Editing a minibinder against a fungal thioesterase domain protein

The target was a thioesterase domain-containing protein from leotiomyceta.

Target sequence: MAKPLSLDLAAKKQRTRKDYVYHLDYRTRWADNDMFSHLNNPIYGVLIDSIINEYLITKCNYNTSTYPRTALVANTYCDYFGQVAYPGKLDVGLRVVKLGKNSVMYECGIFAEGEEQVKAVGGFVQIWVRRSDGRPPPEGLEPEIREKLGELLRGSEQDPTVNGGGDRATATSGGSAKL

Starting binder sequence: GILIQETQLTVRGVTYNVRKTIREDDDGNISSKLVIVVTAPPDTDEDFIQEHIDVFIDLLGDDNVEIEVIQ

The predicted pose of the binder on its target:
Amino acid sequence: MAKPLSLDLAAKKQRTRKDYVYHLDYRTRWADNDMFSHLNNPIYGVLIDSIINEYLITKCNYNTSTYPRTALVANTYCDYFGQVAYPGKLDVGLRVVKLGKNSVMYECGIFAEGEEQVKAVGGFVQIWVRRSDGRPPPEGLEPEIREKLGELLRGSEQDPTVNGGGDRATATSGGSAKL
Amino acid sequence: GILIQETQLTVRGVTYNVRKTIREDDDGNISSKLVIVVTAPPDTDEDFIQEHIDVFIDLLGDDNVEIEVIQ
Repeated sequence: MAKPLSLDLAAKKQRTRKDYVYHLDYRTRWADNDMFSHLNNPIYGVLIDSIINEYLITKCNYNTSTYPRTALVANTYCDYFGQVAYPGKLDVGLRVVKLGKNSVMYECGIFAEGEEQVKAVGGFVQIWVRRSDGRPPPEGLEPEIREKLGELLRGSEQDPTVNGGGDRATATSGGSAKL
Repeated sequence: GILIQETQLTVRGVTYNVRKTIREDDDGNISSKLVIVVTAPPDTDEDFIQEHIDVFIDLLGDDNVEIEVIQ
């Protein structure tokens, strides 16, 4: 199902905390603000990267230095719907929108404490390969990691931005116009 | 309307430029196309390239996939 770009953003603006499975609290720091007193745009990417890797490390037992497979980041994006700043507390929510054989498409929603409106929705596409030669393992993700990422799997059958070709009922990978 | 999603990956000197286009016609019919353009050194193993292409097809592909390999 093709949607105009404006409709894709409208759907993202309607995300709620309940759309996400795994959540972390983040207390903003003085250094997070840019000179205009709002959260510096690169920090959103840091938060998204951080929650994804925390889940992998703490829930999937992924040791970033020794595990024989590694995730390559193919794309990232972030769409902004409102401003956040220091001082403040954020709720960073995570879901998996597509779980492929050797790929994962994540989506994160960033919410400010006490506010229902999502402030940013961002995404992250990972391609999993063997560390030794950069090739995707023919057997796919190892069962423990696949099981734990599967626990985060949530998607809309009506949202083609979440769906890849092998799954016409769900949509596609992470990066704004880059997805 | 048109939705365009783009991504790029470089692994071991091989660059995969991936573009997915999703269109809605005036009757509300939805179509999509996945285009993968690979730029690789001339001596690159063809199986190496195909293995990564298959990851993108699995993640993003549907019935309409176009692949071009430039070496």

Every structure and binding effect described here was predicted by computer, and none was measured.

The first variant carried E51→A, in the binder's helix, where the glutamate formed a salt bridge with target R135 and lay against target P136. Engineered into the parent sequence (the best design so far, here the starting one), the edit was predicted to preserve binding. The binder shifted, and alanine kept the P136 contact without the salt bridge. That charge pair appeared dispensable, perhaps because water competes well for exposed charges. The parent was kept.

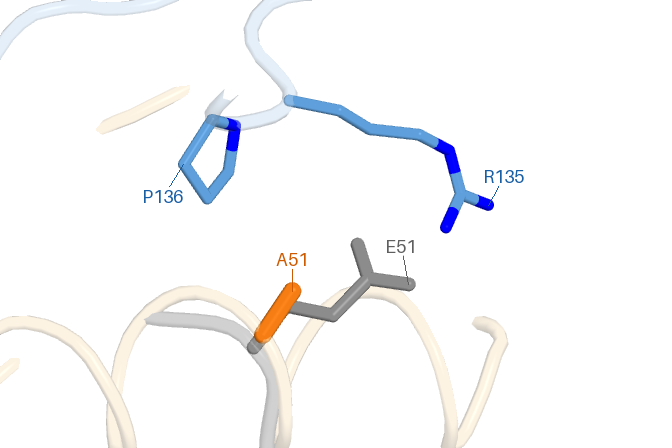
E51→A beside target R135 and P136, with the old side chain in gray, the new one in orange and target residues in blue. In every panel, a dashed line is a polar contact in that particular model; the description keeps to bonds found in a majority of the models.

Next came Q5→I/I22→Y. Q5, in the binder's first strand, only grazed target T172, and I22, in the second, had no lasting target contact. The pair left predicted binding essentially unchanged. In a shifted pose, I5 found no steady partner, while Y22 rested on target L5. A contact with the target's possibly mobile N-terminus may be worth little, and neither edit was retained.

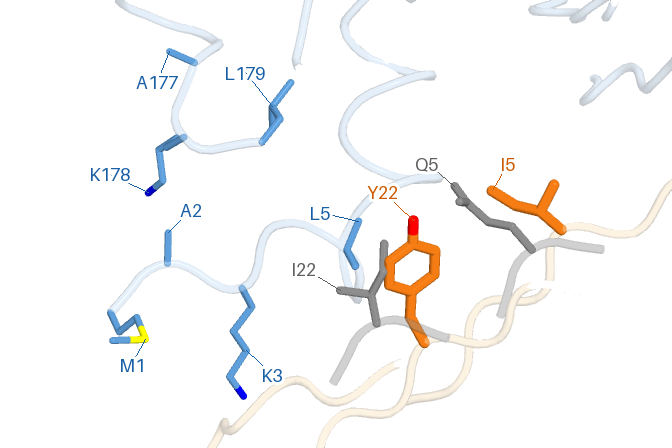
Q5→I/I22→Y with nearby target residues including M1, K3 and L5.

T7→F replaced a first-strand threonine that hydrogen-bonded to the backbone of target A74 and leaned on target N75. According to the prediction, it made the binder better at holding the target. The phenylalanine lay against both residues, and as the binder repositioned, its Q5 gained a hydrogen bond to N75 while its F56 lost touch with A74. Covering this target strand with a broad nonpolar ring probably repaid the lost threonine hydrogen bond. This variant became the parent sequence.

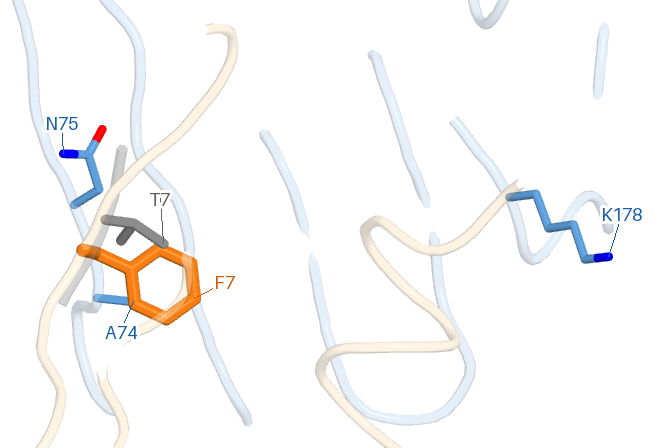
T7→F with target A74, N75 and K178.

R12→D/V55→T altered a loop and the helix. Binder R12 hydrogen-bonded to the backbone of target R131 and S132 and touched target D133, while binder V55 sat against target N102, I127 and P136. On introducing the pair, what we saw in the model was looser binding. The pose moved, D12 had no stable contact, T55 lost P136, and binder F7 left target N75. Aspartate cannot donate arginine's hydrogen bonds and may be repelled by D133, while threonine brings a hydroxyl into a largely nonpolar patch. Either could have been responsible, and both were discarded.

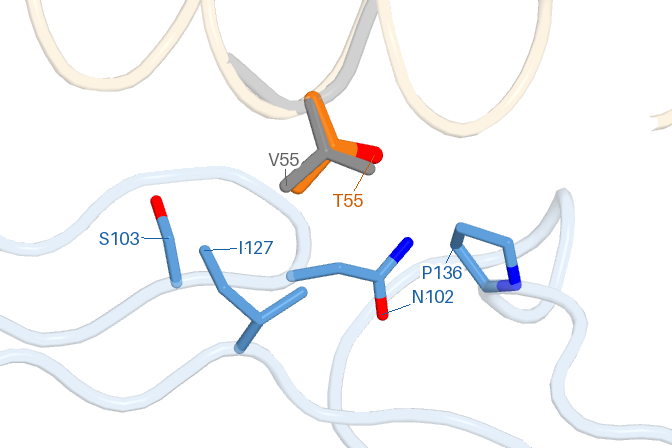
V55→T with target N102, S103, I127 and P136.

E51→Y/D62→Q returned to the helix glutamate beside target R135 and P136, and also changed a loop aspartate with no steady target contact. Predicted affinity stood far below that of the parent sequence. No reliable bound arrangement emerged, so there were no new contacts to interpret. Since alanine had been tolerated at position 51, losing the salt bridge was an unlikely explanation on its own. Tyrosine may have been too bulky, but D62→Q could also have contributed. The parent stayed.

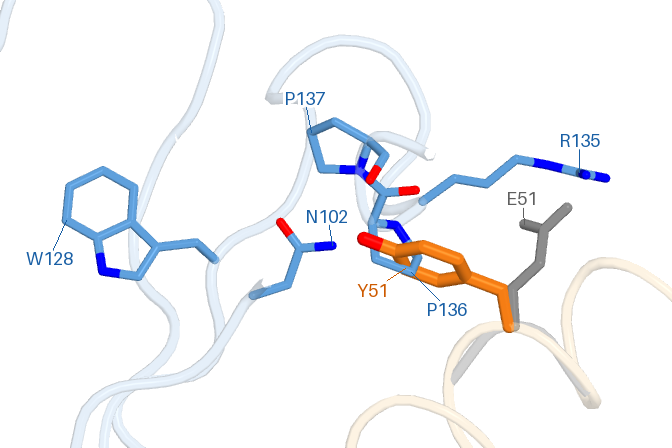
E51→Y, superimposed on the parent's pose, with target residues including N102, W128, R135 and P136.

F48→P/F56→I replaced both phenylalanines of the helix, F48 lying against target R135 and F56 against target I127. Built into the parent sequence, these edits loosened predicted binding. P48 still reached R135, but I56 only brushed I127. Binder L9 also lost I127, and binder D45 lost its salt bridge to R135. Proline can distort a helix, and the smaller isoleucine may have underfilled the nonpolar cluster, though their effects could not be separated. The variant was dropped.

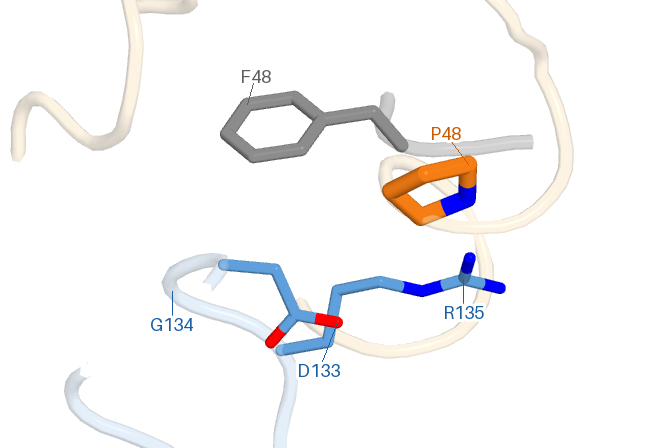
F48→P with target D133, G134 and R135.

I4→Q/R12→K combined a change at a first-strand residue that made no regular target contact with another at the arginine holding target R131, S132 and D133. The edits left computed binding about where it was. Q4 stayed unengaged, and K12 kept the D133 contact without the backbone hydrogen bonds. Those bonds therefore seemed inessential, and a long, positive side chain near the acidic D133 may have been enough. The parent sequence was unchanged.

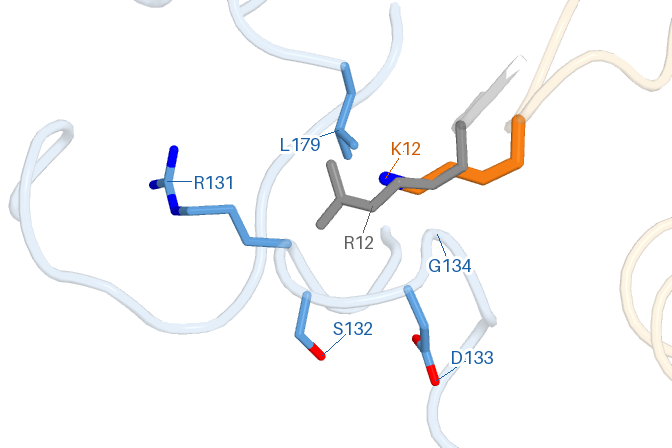
R12→K with target residues including R131, S132, D133 and G134.

D63→E lengthened an acidic loop residue that had no persistent contact with the target. According to the prediction, the binder was no better or worse at holding on. E63 was likewise unengaged, although the pose changed and binder I30 met target M1. A neutral result made sense for a conservative swap away from the interface, and it was not carried forward.

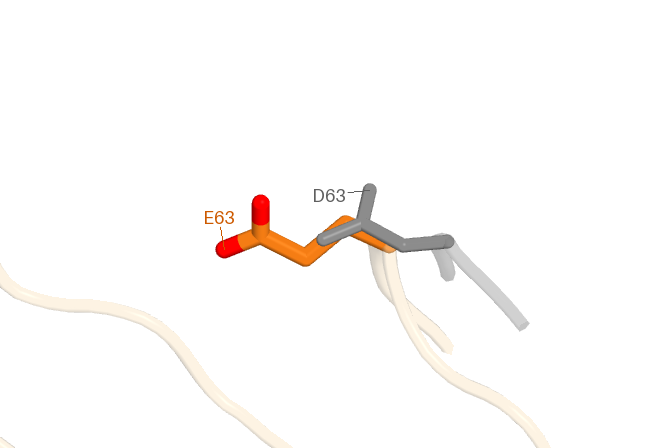
D63→E, with no target residue near enough to be drawn.

E51→Q took the charge off the helix residue that paired with target R135 and touched target P136. With this edit introduced, the model showed steady binding. In an altered pose, glutamine hydrogen-bonded to R135 and stayed against P136. Together with the alanine variant, this suggested that position 51 did not need a negative charge. The parent kept its glutamate.

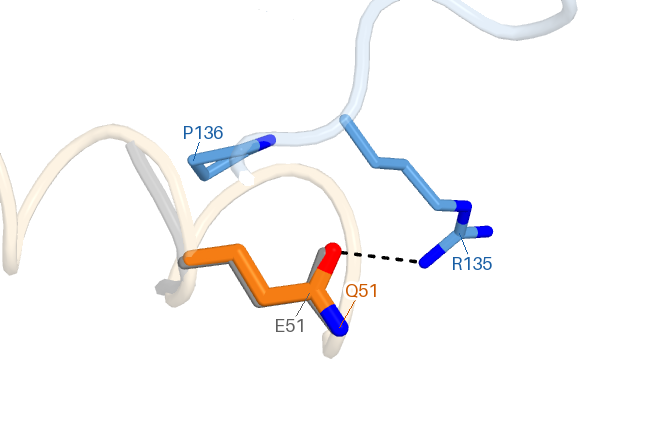
E51→Q with target R135 and P136.

L59→S shortened a helix leucine that nestled against target K98, S103 and M105. Affinity was predicted to fall below that of the parent sequence. S59 made a backbone hydrogen bond to K98, but the leucine's packing was gone. Methionine and the hydrocarbon stem of lysine offer a greasy surface that a small polar serine probably could not cover. As a lone edit, this was direct evidence for the value of L59, which was retained.

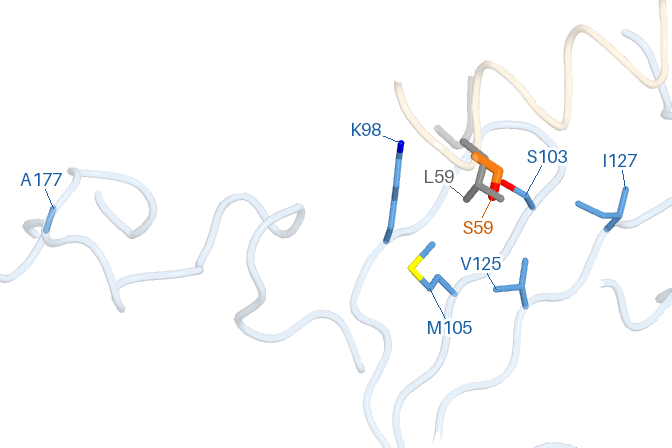
L59→S with target residues including K98, S103 and M105.

In the I22→L/D58→V variant, the second-strand isoleucine being replaced touched target P4 in the current parent, and the helix aspartate hydrogen-bonded to the backbone of target K101. Engineered into the parent sequence, the pair sharply loosened predicted binding. The model could not place the binder with confidence, leaving no contacts to read. D58→V was a plausible cause, since valine cannot make that side-chain hydrogen bond and position 22 had earlier accepted tyrosine, but it was never tested alone. Both edits were set aside.

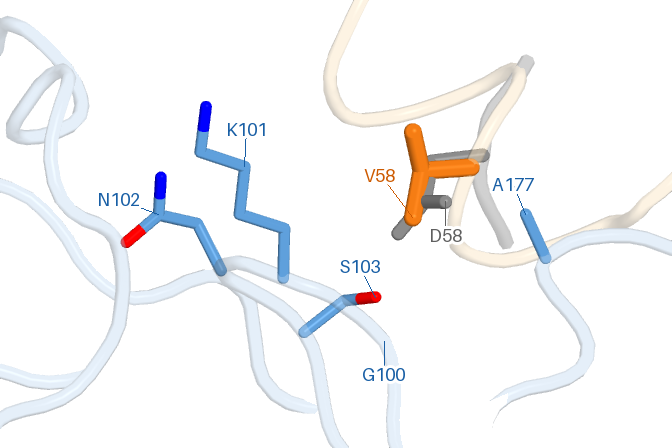
D58→V, superimposed on the parent's pose, with target residues including G100, K101, N102 and S103.

I2→L/I4→Q changed the beginning of the first strand, where I2 touched target K3 and I4 had no consistent partner. The edits made no real difference to predicted binding. After a shift in pose, L2 skimmed target L5 and Q4 lay against target G164. These contacts near the ends of the target chain seemed interchangeable, and the parent remained in place.

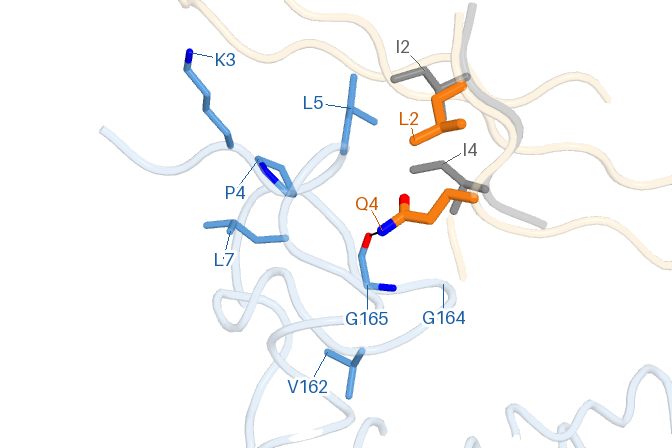
I2→L/I4→Q with target residues including K3, P4, L5 and G164.

E6→N/Q8→R flanked binder F7 in the first strand. E6 made only glancing contact with target N75, and Q8 with target A74. According to the prediction, the pair made the binder better at holding the target. The binder resettled, with N6 forming a backbone hydrogen bond to N75 and R8 pairing backbone to backbone with A74. Binder F7 gained target V125 and binder F56 regained A74, while binder Q5 gave up its bond to N75. The benefit probably came from closer strand pairing and the packing around it, though neither new side chain could be credited individually. This variant became the parent sequence.

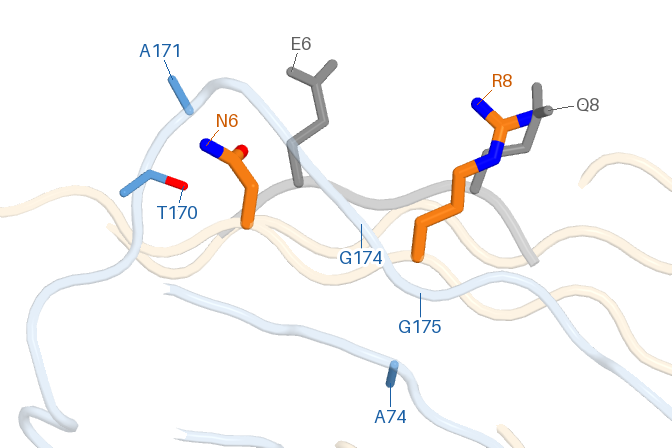
E6→N/Q8→R with target residues including A74, T170 and A171.

Y16→F removed the hydroxyl from a second-strand tyrosine that had no sustained target contact. When we introduced it, modelled binding held steady. F16 also stayed clear of the target, although the pose shifted and binder D58 gained a backbone hydrogen bond to target K98. The hydroxyl apparently mattered little, and the edit was not kept.

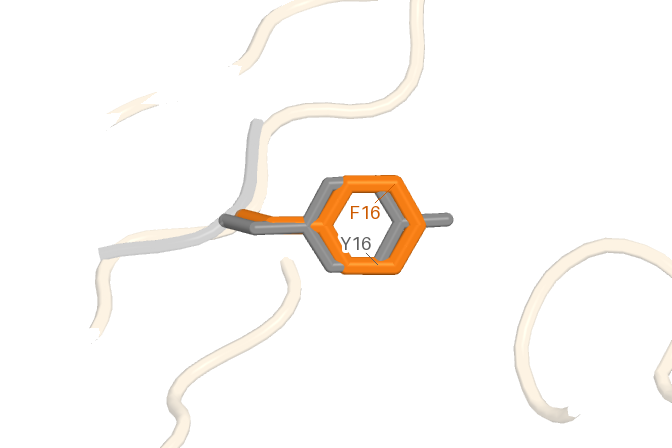
Y16→F, with no target residue within drawing range.

S32→Y put a large ring in the third strand, replacing a serine with no stable target contact. Computed affinity stood below that of the parent sequence. Y32 scarcely reached target P4, and as the binder moved, its R8 and F56 both lost their contacts with target A74. The added bulk may have nudged the binder out of its strand pairing, so even a position outside the interface was not free to change. The serine was kept.

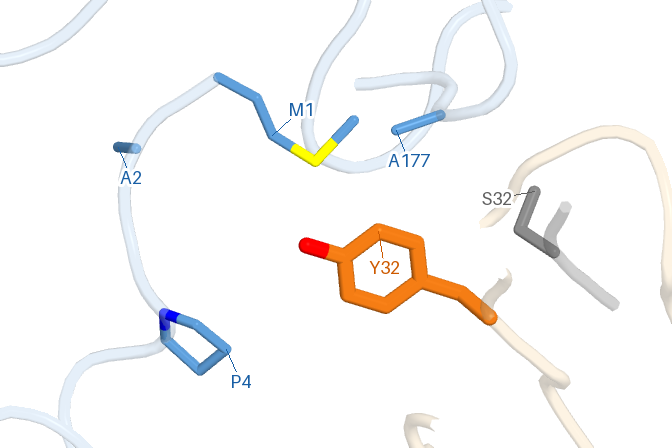
S32→Y with target M1, A2, P4 and A177.

The best design overall carried E6→N/T7→F/Q8→R. It was predicted to bind far better than the starting design, with a confidently modelled interface.

Final binder sequence: GILIQNFRLTVRGVTYNVRKTIREDDDGNISSKLVIVVTAPPDTDEDFIQEHIDVFIDLLGDDNVEIEVIQ

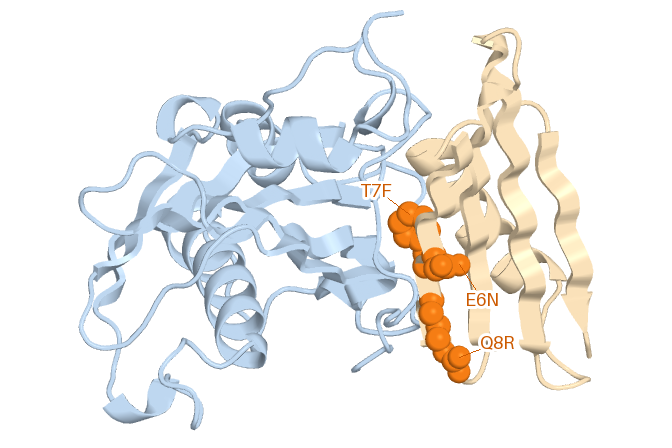
The final complex, with the target in pale blue, the binder in pale orange and the side chains that differ from the start as orange spheres.

For this target, the predictions favor a binder strand that pairs closely with target A74 and N75. Binder N6 and R8 supported that pairing when introduced together, and an aromatic ring at position 7 covered target N75 and V125. Beside it, the favored design had a nonpolar surface: binder L9 and V11 on target L72, binder V55 and F56 on target I127, and a leucine-sized side chain at position 59 against target K98, S103 and M105. Of this surface, only L59 was tested alone, and L9 and V11 were never edited.

Around the rim, the predictions favor a long, positive side chain at binder position 12 near target D133 and, less certainly, keeping binder D58 at the backbone of target K101 and binder F48 against target R135. Position 51 accepted glutamate, glutamine or alanine, and extra contacts near the target's chain ends brought no predicted gain. The clearest things to avoid were serine at 59 and tyrosine at 32. The paired edits also cautioned against an acidic residue at 12, a polar one at 55, proline in the helix, a smaller side chain at 56, tyrosine at 51 and valine at 58, although none of these was isolated.